Reshaping a nanobody against a bacterial HPt domain

The nanobody covered a mostly helical face of a bacterial HPt domain-containing protein, where a cluster of acidic side chains lies beside a hydrophobic patch.

Target: MNFKESAENLGLEEDEYLELIDLFVEVGKTDLDKLQSGIDDENAEEVAKAAHSLKGASGNLGLMEFFQIAKKIEEKGRNGQLEGTAEATRALKERLKAVAEFSRSA

Starting nanobody: EVQLVESGGGLVQPGGSLRLSCAASGVTTDTYTMGWFRQAPGKGREFVATHRRILTIGRTNYADSVKGRFTISRDNAGNSVYLQMNSLRAEDTAVYYCLFEEIPLFAENGRTSYWGQGTQVTVSS

This is the structural model for those sequences.
Amino acid sequence: MNFKESAENLGLEEDEYLELIDLFVEVGKTDLDKLQSGIDDENAEEVAKAAHSLKGASGNLGLMEFFQIAKKIEEKGRNGQLEGTAEATRALKERLKAVAEFSRSA
Amino acid sequence: EVQLVESGGGLVQPGGSLRLSCAASGVTTDTYTMGWFRQAPGKGREFVATHRRILTIGRTNYADSVKGRFTISRDNAGNSVYLQMNSLRAEDTAVYYCLFEEIPLFAENGRTSYWGQGTQVTVSS
């Protein structure tokens, strides 16, 4: 993760970027819960919707590995193909935790 | 959709002061830039001052030509920005335009900038 480079690409100071990262972590926890619920309920529409929100937010912040995983889950949800999405969601949860830990040490 | 209402322009003598106001409505985010650009007759639109709001952080920026004379500020209760213009000079004569620019965190909307209709500032003896 390169928060300094991502902040520069957005034209923001690092403290401003970290404020947005903190918000992303807060909202991202909620969206990941919705994503997991959609998977548990076999609700492809809910999966696609939650993944879309995570994709948009991570893309706007330059969190590209997070973005790519969220994009894949969104595509699968839109196609009604939920195989593999539980594993991908676990990967997103691990990455969100890493973002939160890195933000606190910055 | 964001809408901007500008006010506070007018005629003033050199050395005088004016205060411009710009109220934004339809704002759905705490991450945006508001500010002022100006355009003198026969010239391009030039940056004057901005206030960037990122959640609880506010940060100002000024064109070199106005530093120390102009102050941009934001109200705490609404999405309004003000430009206090002191020690006005003839070269400050221009139409002043309010800018609102979104930095959307979770938005999918491609539209990011809004401009006011402009307010005339004339500095003349």

Residues are numbered sequentially along each chain, without an antibody scheme. In the nanobody's CDR2 loop, R52 and R59 formed salt bridges to the acidic cluster, with I54, L55 and I57 packed alongside. CDR3 laid L105 and F106 on the hydrophobic patch. All structures and outcomes here were computed, and none was measured in an experiment. Each variant was built on the working design, the best one so far.

Pairing R52→Q with L55→Y sharply decreased predicted affinity. R52 had formed a salt bridge with target E16, which neutral glutamine cannot do, and L55 had rested against target E19, L20 and L23. The model could not place the variant reliably, so lost charge and added bulk were both plausible causes.

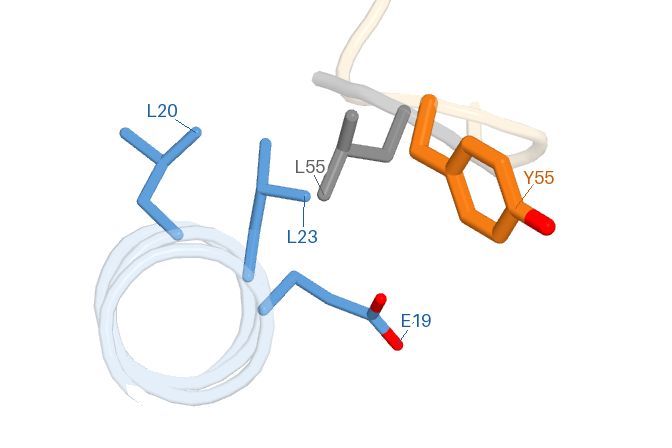
L55→Y overlaid on the earlier pose, with the old side chain gray, the new one orange and target E19, L20 and L23 blue. In every panel, a dashed line is a polar contact in that particular model; the text follows the consensus of the predictions, so the two can differ.

The variant with R52→A and I103→L greatly underperformed in silico. Alanine is too short to replace R52 against target L12 and has no charge to offer E16, whereas I103 had only grazed L12. That made the arginine the likelier loss, although no dependable structure emerged.

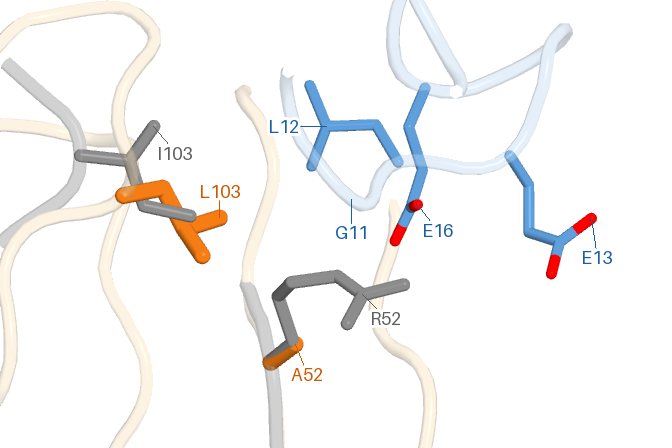
R52→A and I103→L overlaid on the earlier pose, near target G11, L12, E13 and E16.

With I54→Y and F106→Y, the nanobody was less likely to bind, by the model. I54 had nestled among target L12, E16 and L20, and F106 among the nonpolar L23, F24, V27 and A57. The new arrangement was uncertain, but a ring may have crowded the first site, and a hydroxyl may have been costly to bury in the second.

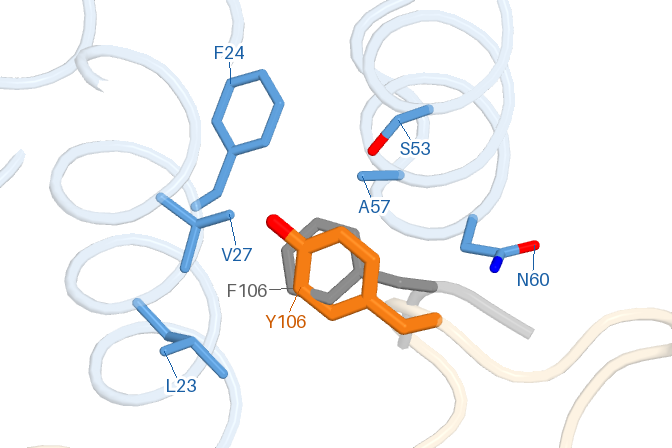
F106→Y beside target L23, F24, V27 and A57.

Predicted affinity also decreased with T31→M and I54→H. T31, in CDR1, had just brushed target L20. Histidine put a polar ring where isoleucine had met two target leucines, a possible mismatch that the unresolved pose could not confirm.

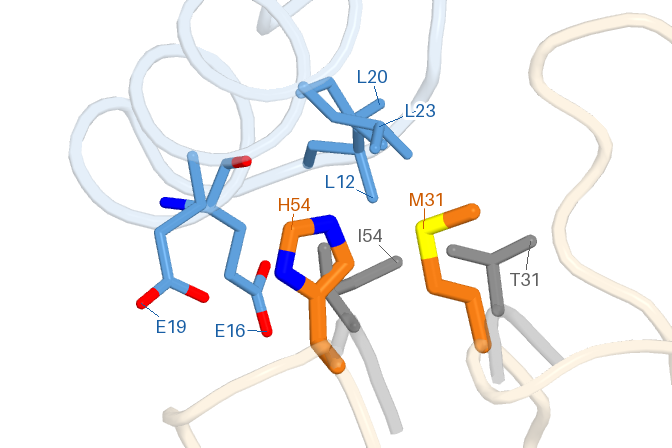
I54→H and T31→M near target L12, E16, L20 and L23.

Combining I54→Y with I103→L made binding far less likely, by the model. Both original isoleucines lay near target L12, with I54 the more firmly engaged. Tyrosine may again have been too large, but without a trustworthy pose the size of the drop went unexplained.

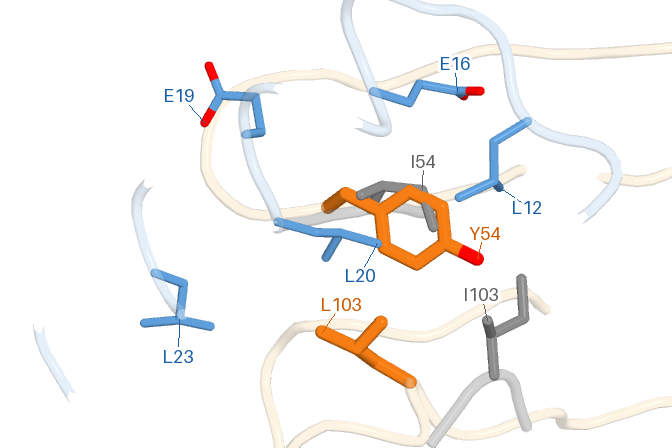
I54→Y and I103→L near target L12, E16 and L20.

R59→Y together with E108→L caused a large decrease in predicted affinity. R59 had formed salt bridges with target D15 and E16, while E108, in CDR3, had hydrogen-bonded to target H52. Tyrosine cannot form salt bridges, leucine's side chain cannot hydrogen-bond, and the model settled on no clear alternative fit.

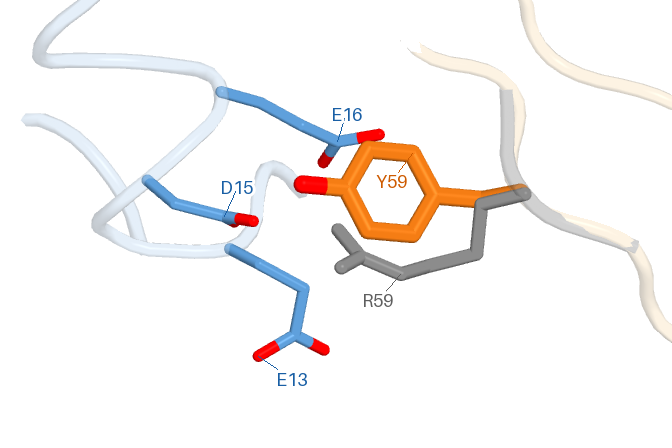
R59→Y overlaid on the earlier pose, beside target E13, D15 and E16.

A variant carrying L55→F and R59→Y underperformed by a wide margin in silico. Its placement was unclear. Phenylalanine kept position 55 hydrophobic but added bulk where leucine had met target L20 and L23, and tyrosine again removed a positive charge from beside the acidic cluster.

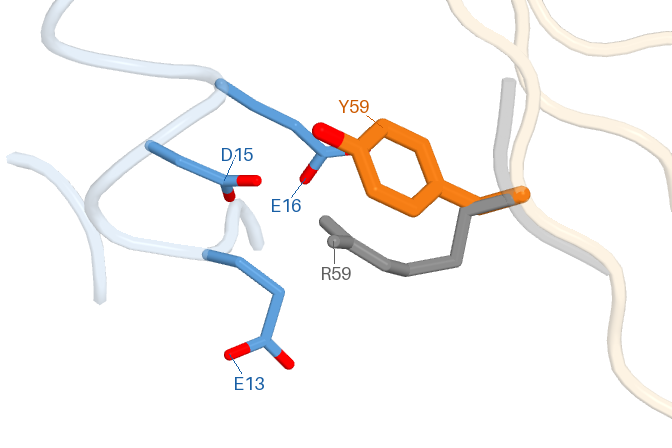
R59→Y superimposed on the earlier pose, with target E13, D15 and E16.

The swaps L55→N and I57→K decreased predicted affinity. I57 had lain along target D15, E16 and E19, so lysine might seem a natural partner. However, acidic side chains also offer carbon atoms for packing, and asparagine gave up the nonpolar surface of L55. No reliable structure showed which mattered.

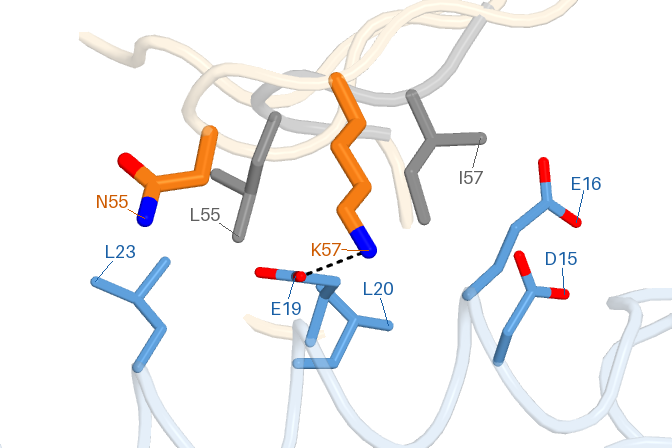
I57→K and L55→N among target D15, E16, E19, L20 and L23.

L55→F with R59→P left the nanobody much less likely to bind, by the model, and without a well-defined pose. Proline removed the charge that had paired with target D15 and E16 and may have distorted the backbone, while the larger residue at 55 could have added strain.

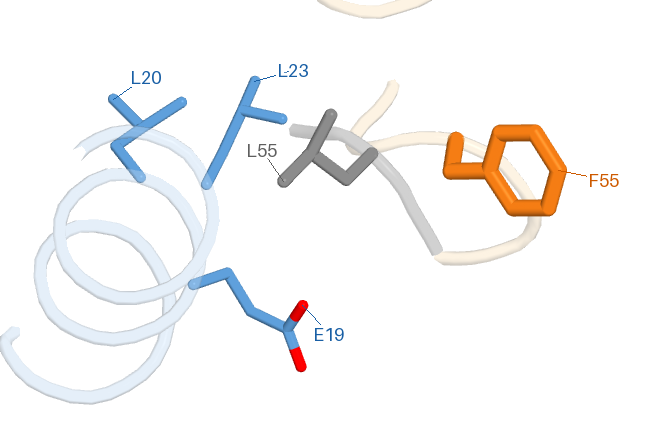
L55→F overlaid on the earlier pose, beside target E19, L20 and L23.

After I103→L and E108→L, predicted affinity was essentially unchanged. L103 grazed target L12 as before, and L108 traded the hydrogen bond to target H52 for a faint contact with N60. Binder T56 gained a hydrogen bond to target E19, while L105 and F106 lost some hydrophobic packing. These changes may have cancelled out, and the starting nanobody remained the working design.

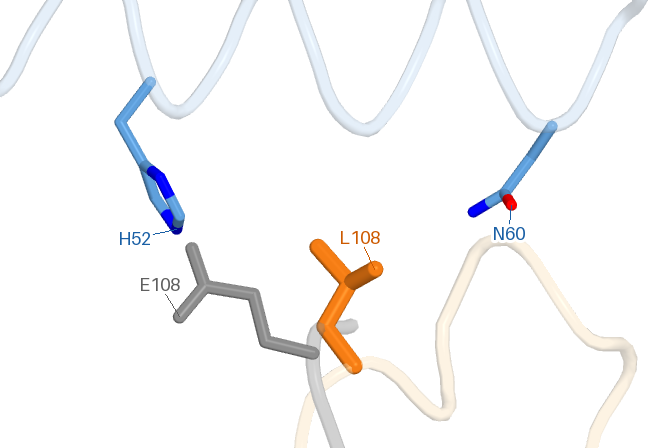
E108→L with target H52 and N60.

The variant with I54→V and I103→F greatly outperformed the working design in silico. Valine, one carbon smaller, stayed against target E16 and L20 but let go of L12, which F103 touched only lightly. Binder T56 gained a hydrogen bond to target E19, L105 reached target A57, and E108 lost its bond to target H52. The loops may have settled more favorably around the smaller valine, though neither swap was tested alone. Both were carried forward.

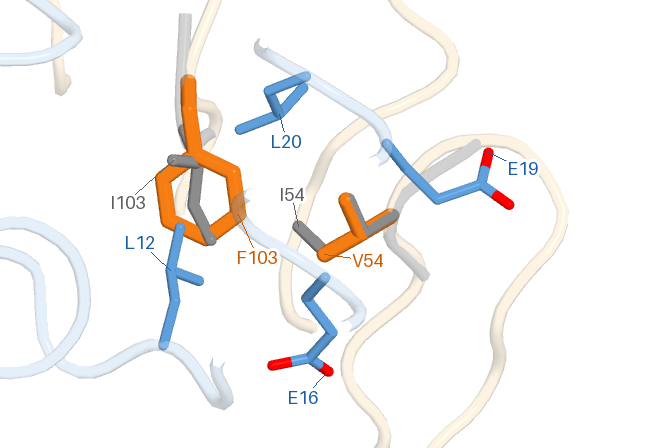
I54→V and I103→F near target L12, E16, E19 and L20.

Adding D30→S and P104→N increased predicted affinity. Position 30, in CDR1, made no lasting contact in either form, and position 104 skimmed target N60 before and after. The difference appeared in CDR2, where T56 added packing and a backbone hydrogen bond to target E19. The benefit was perhaps indirect, from removing a negative charge near an acidic target or relaxing CDR3. Both swaps joined the working design.

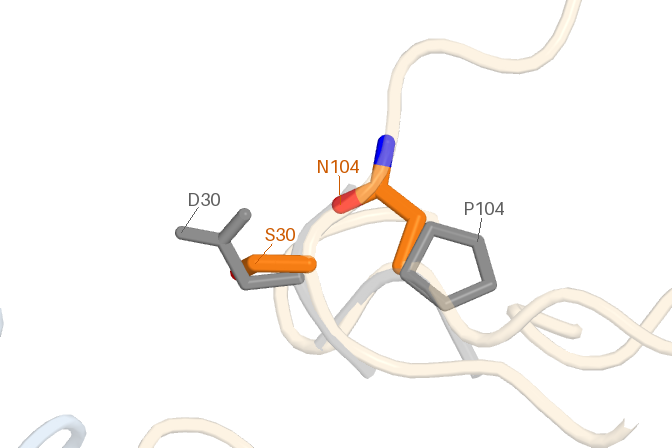
P104→N and D30→S, with no target residue close enough to draw.

With R59→H and E108→Y, predicted affinity decreased steeply. H59 still lay against target E13 and E16 and hydrogen-bonded to D15, but this shorter, mostly neutral side chain formed no salt bridges. Y108 had no stable contact, and T56 loosened its hold on target E19. Since E108 had already been peripheral, the missing arginine seemed the likelier cause.

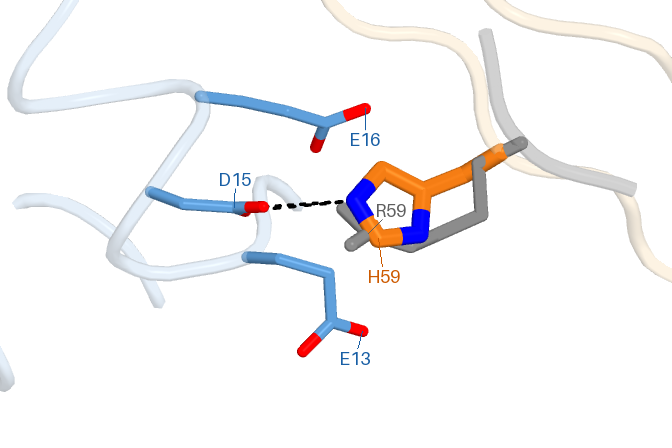
R59→H beside target E13, D15 and E16.

V54→H plus F106→Y made binding much less likely, by the model. Both swaps added polarity and size to nonpolar side chains, one against target E16 and L20, the other on the hydrophobic patch. No convincing pose emerged, but the result echoed the earlier variants containing either swap.

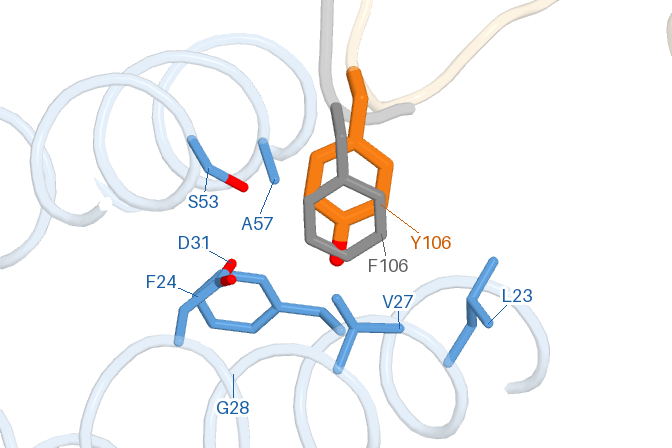
F106→Y near target L23, F24, V27, D31 and A57.

The combination of R59→Y and F106→P heavily underperformed in silico. It removed both the charge facing target D15 and E16 and the ring covering target L23, F24, V27 and A57. Weakening both loops at once may explain why the model could not position the nanobody with confidence.

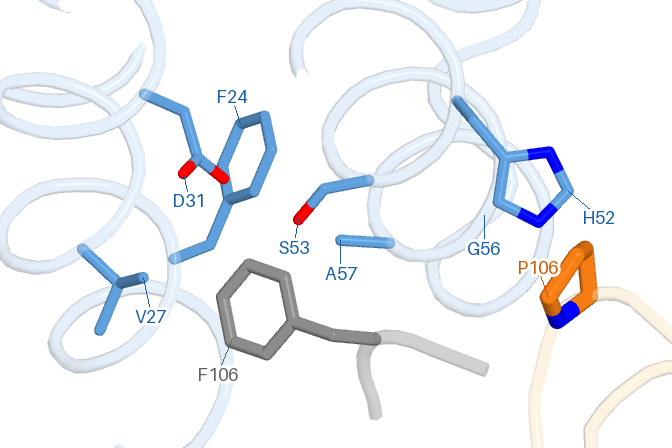
F106→P overlaid on the earlier pose, near target F24, V27, S53 and A57.

G110→P and S113→D, both in CDR3, made the nanobody more likely to bind, by the model. Glycine had scarcely reached target N60, whereas proline packed against it, and F103 gave up its own contact there. Position 113 had no persistent contact either way. Proline's added surface and stiffer backbone offered a plausible explanation, though D113 may have contributed. The working design took on both.

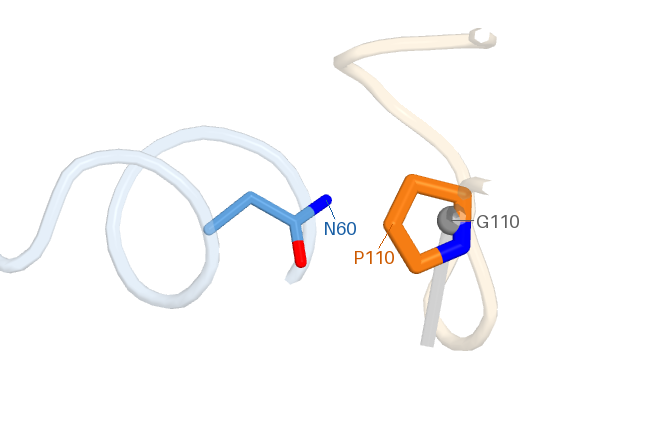
G110→P beside target N60.

A large decrease in predicted affinity followed R59→Q and F106→L. Glutamine preserved packing against target E13 and E16 but lost the salt bridges. Leucine, though hydrophobic, no longer reached target L23 or F24 and only brushed V27, A57 and N60. Each swap apparently kept too little of the original side chain's chemistry or shape.

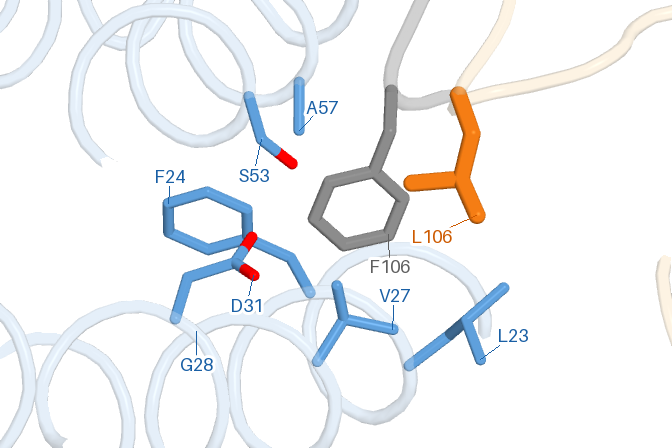
F106→L near target L23, F24, V27 and A57.

The variant bearing V54→F and T56→Y strongly underperformed in silico. F54 added contacts with target L12 and E19, while Y56 kept its backbone hydrogen bond to E19 but lost the side-chain one. Binder L55 and I57 gained backbone bonds to E19, yet L55 left target L20 and L23, and L105 also left L23. The larger rings may have made local contacts at the expense of hydrophobic packing nearby.

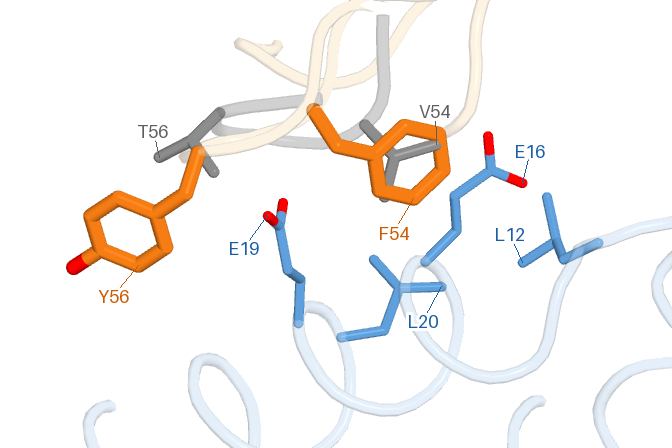
V54→F and T56→Y with target L12, E16, E19 and L20.

The best design overall carried D30→S, I54→V, I103→F, P104→N, G110→P and S113→D. Its predicted affinity was far above that of the starting nanobody, and its interface was modelled with confidence.

Final nanobody: EVQLVESGGGLVQPGGSLRLSCAASGVTTSTYTMGWFRQAPGKGREFVATHRRVLTIGRTNYADSVKGRFTISRDNAGNSVYLQMNSLRAEDTAVYYCLFEEFNLFAENPRTDYWGQGTQVTVSS

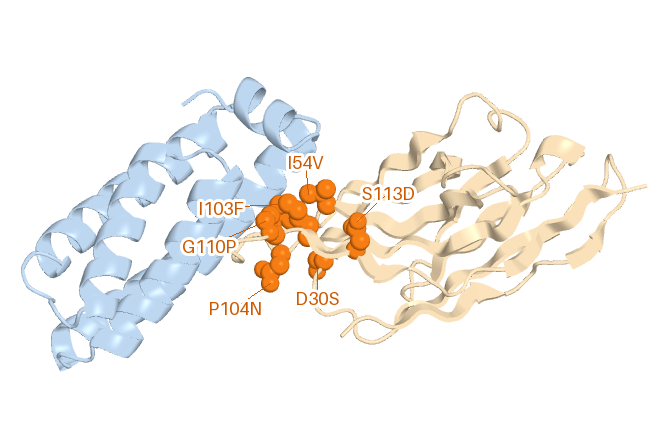
The final complex, with the target pale blue, the nanobody pale orange and the changed side chains as orange spheres.

Against this target, the predictions favored a binder that matched both halves of the surface. On the acidic side, that meant arginines at 52 and 59 for target E16 and, through R59, D15, plus the hydroxyl of T56 for E19. Aliphatic V54, L55 and I57 supplied the packing around them. On the hydrophobic side, it meant F103 against target L10 and L20, with L105 and the unmodified phenyl ring of F106 over target L23, F24 and A57. P110 and the backbone at L105 and A107 held target N60, while R111 hydrogen-bonded to the backbone of target L10.

Because swaps came in pairs, the lessons for single positions remain inferences. The predictions argued against removing either CDR2 arginine, placing rings or polar groups at 54 and 55, and making F106 smaller or more polar. They favored keeping those anchors, with a compact side chain at 54, while adjusting the CDR3 residues around them.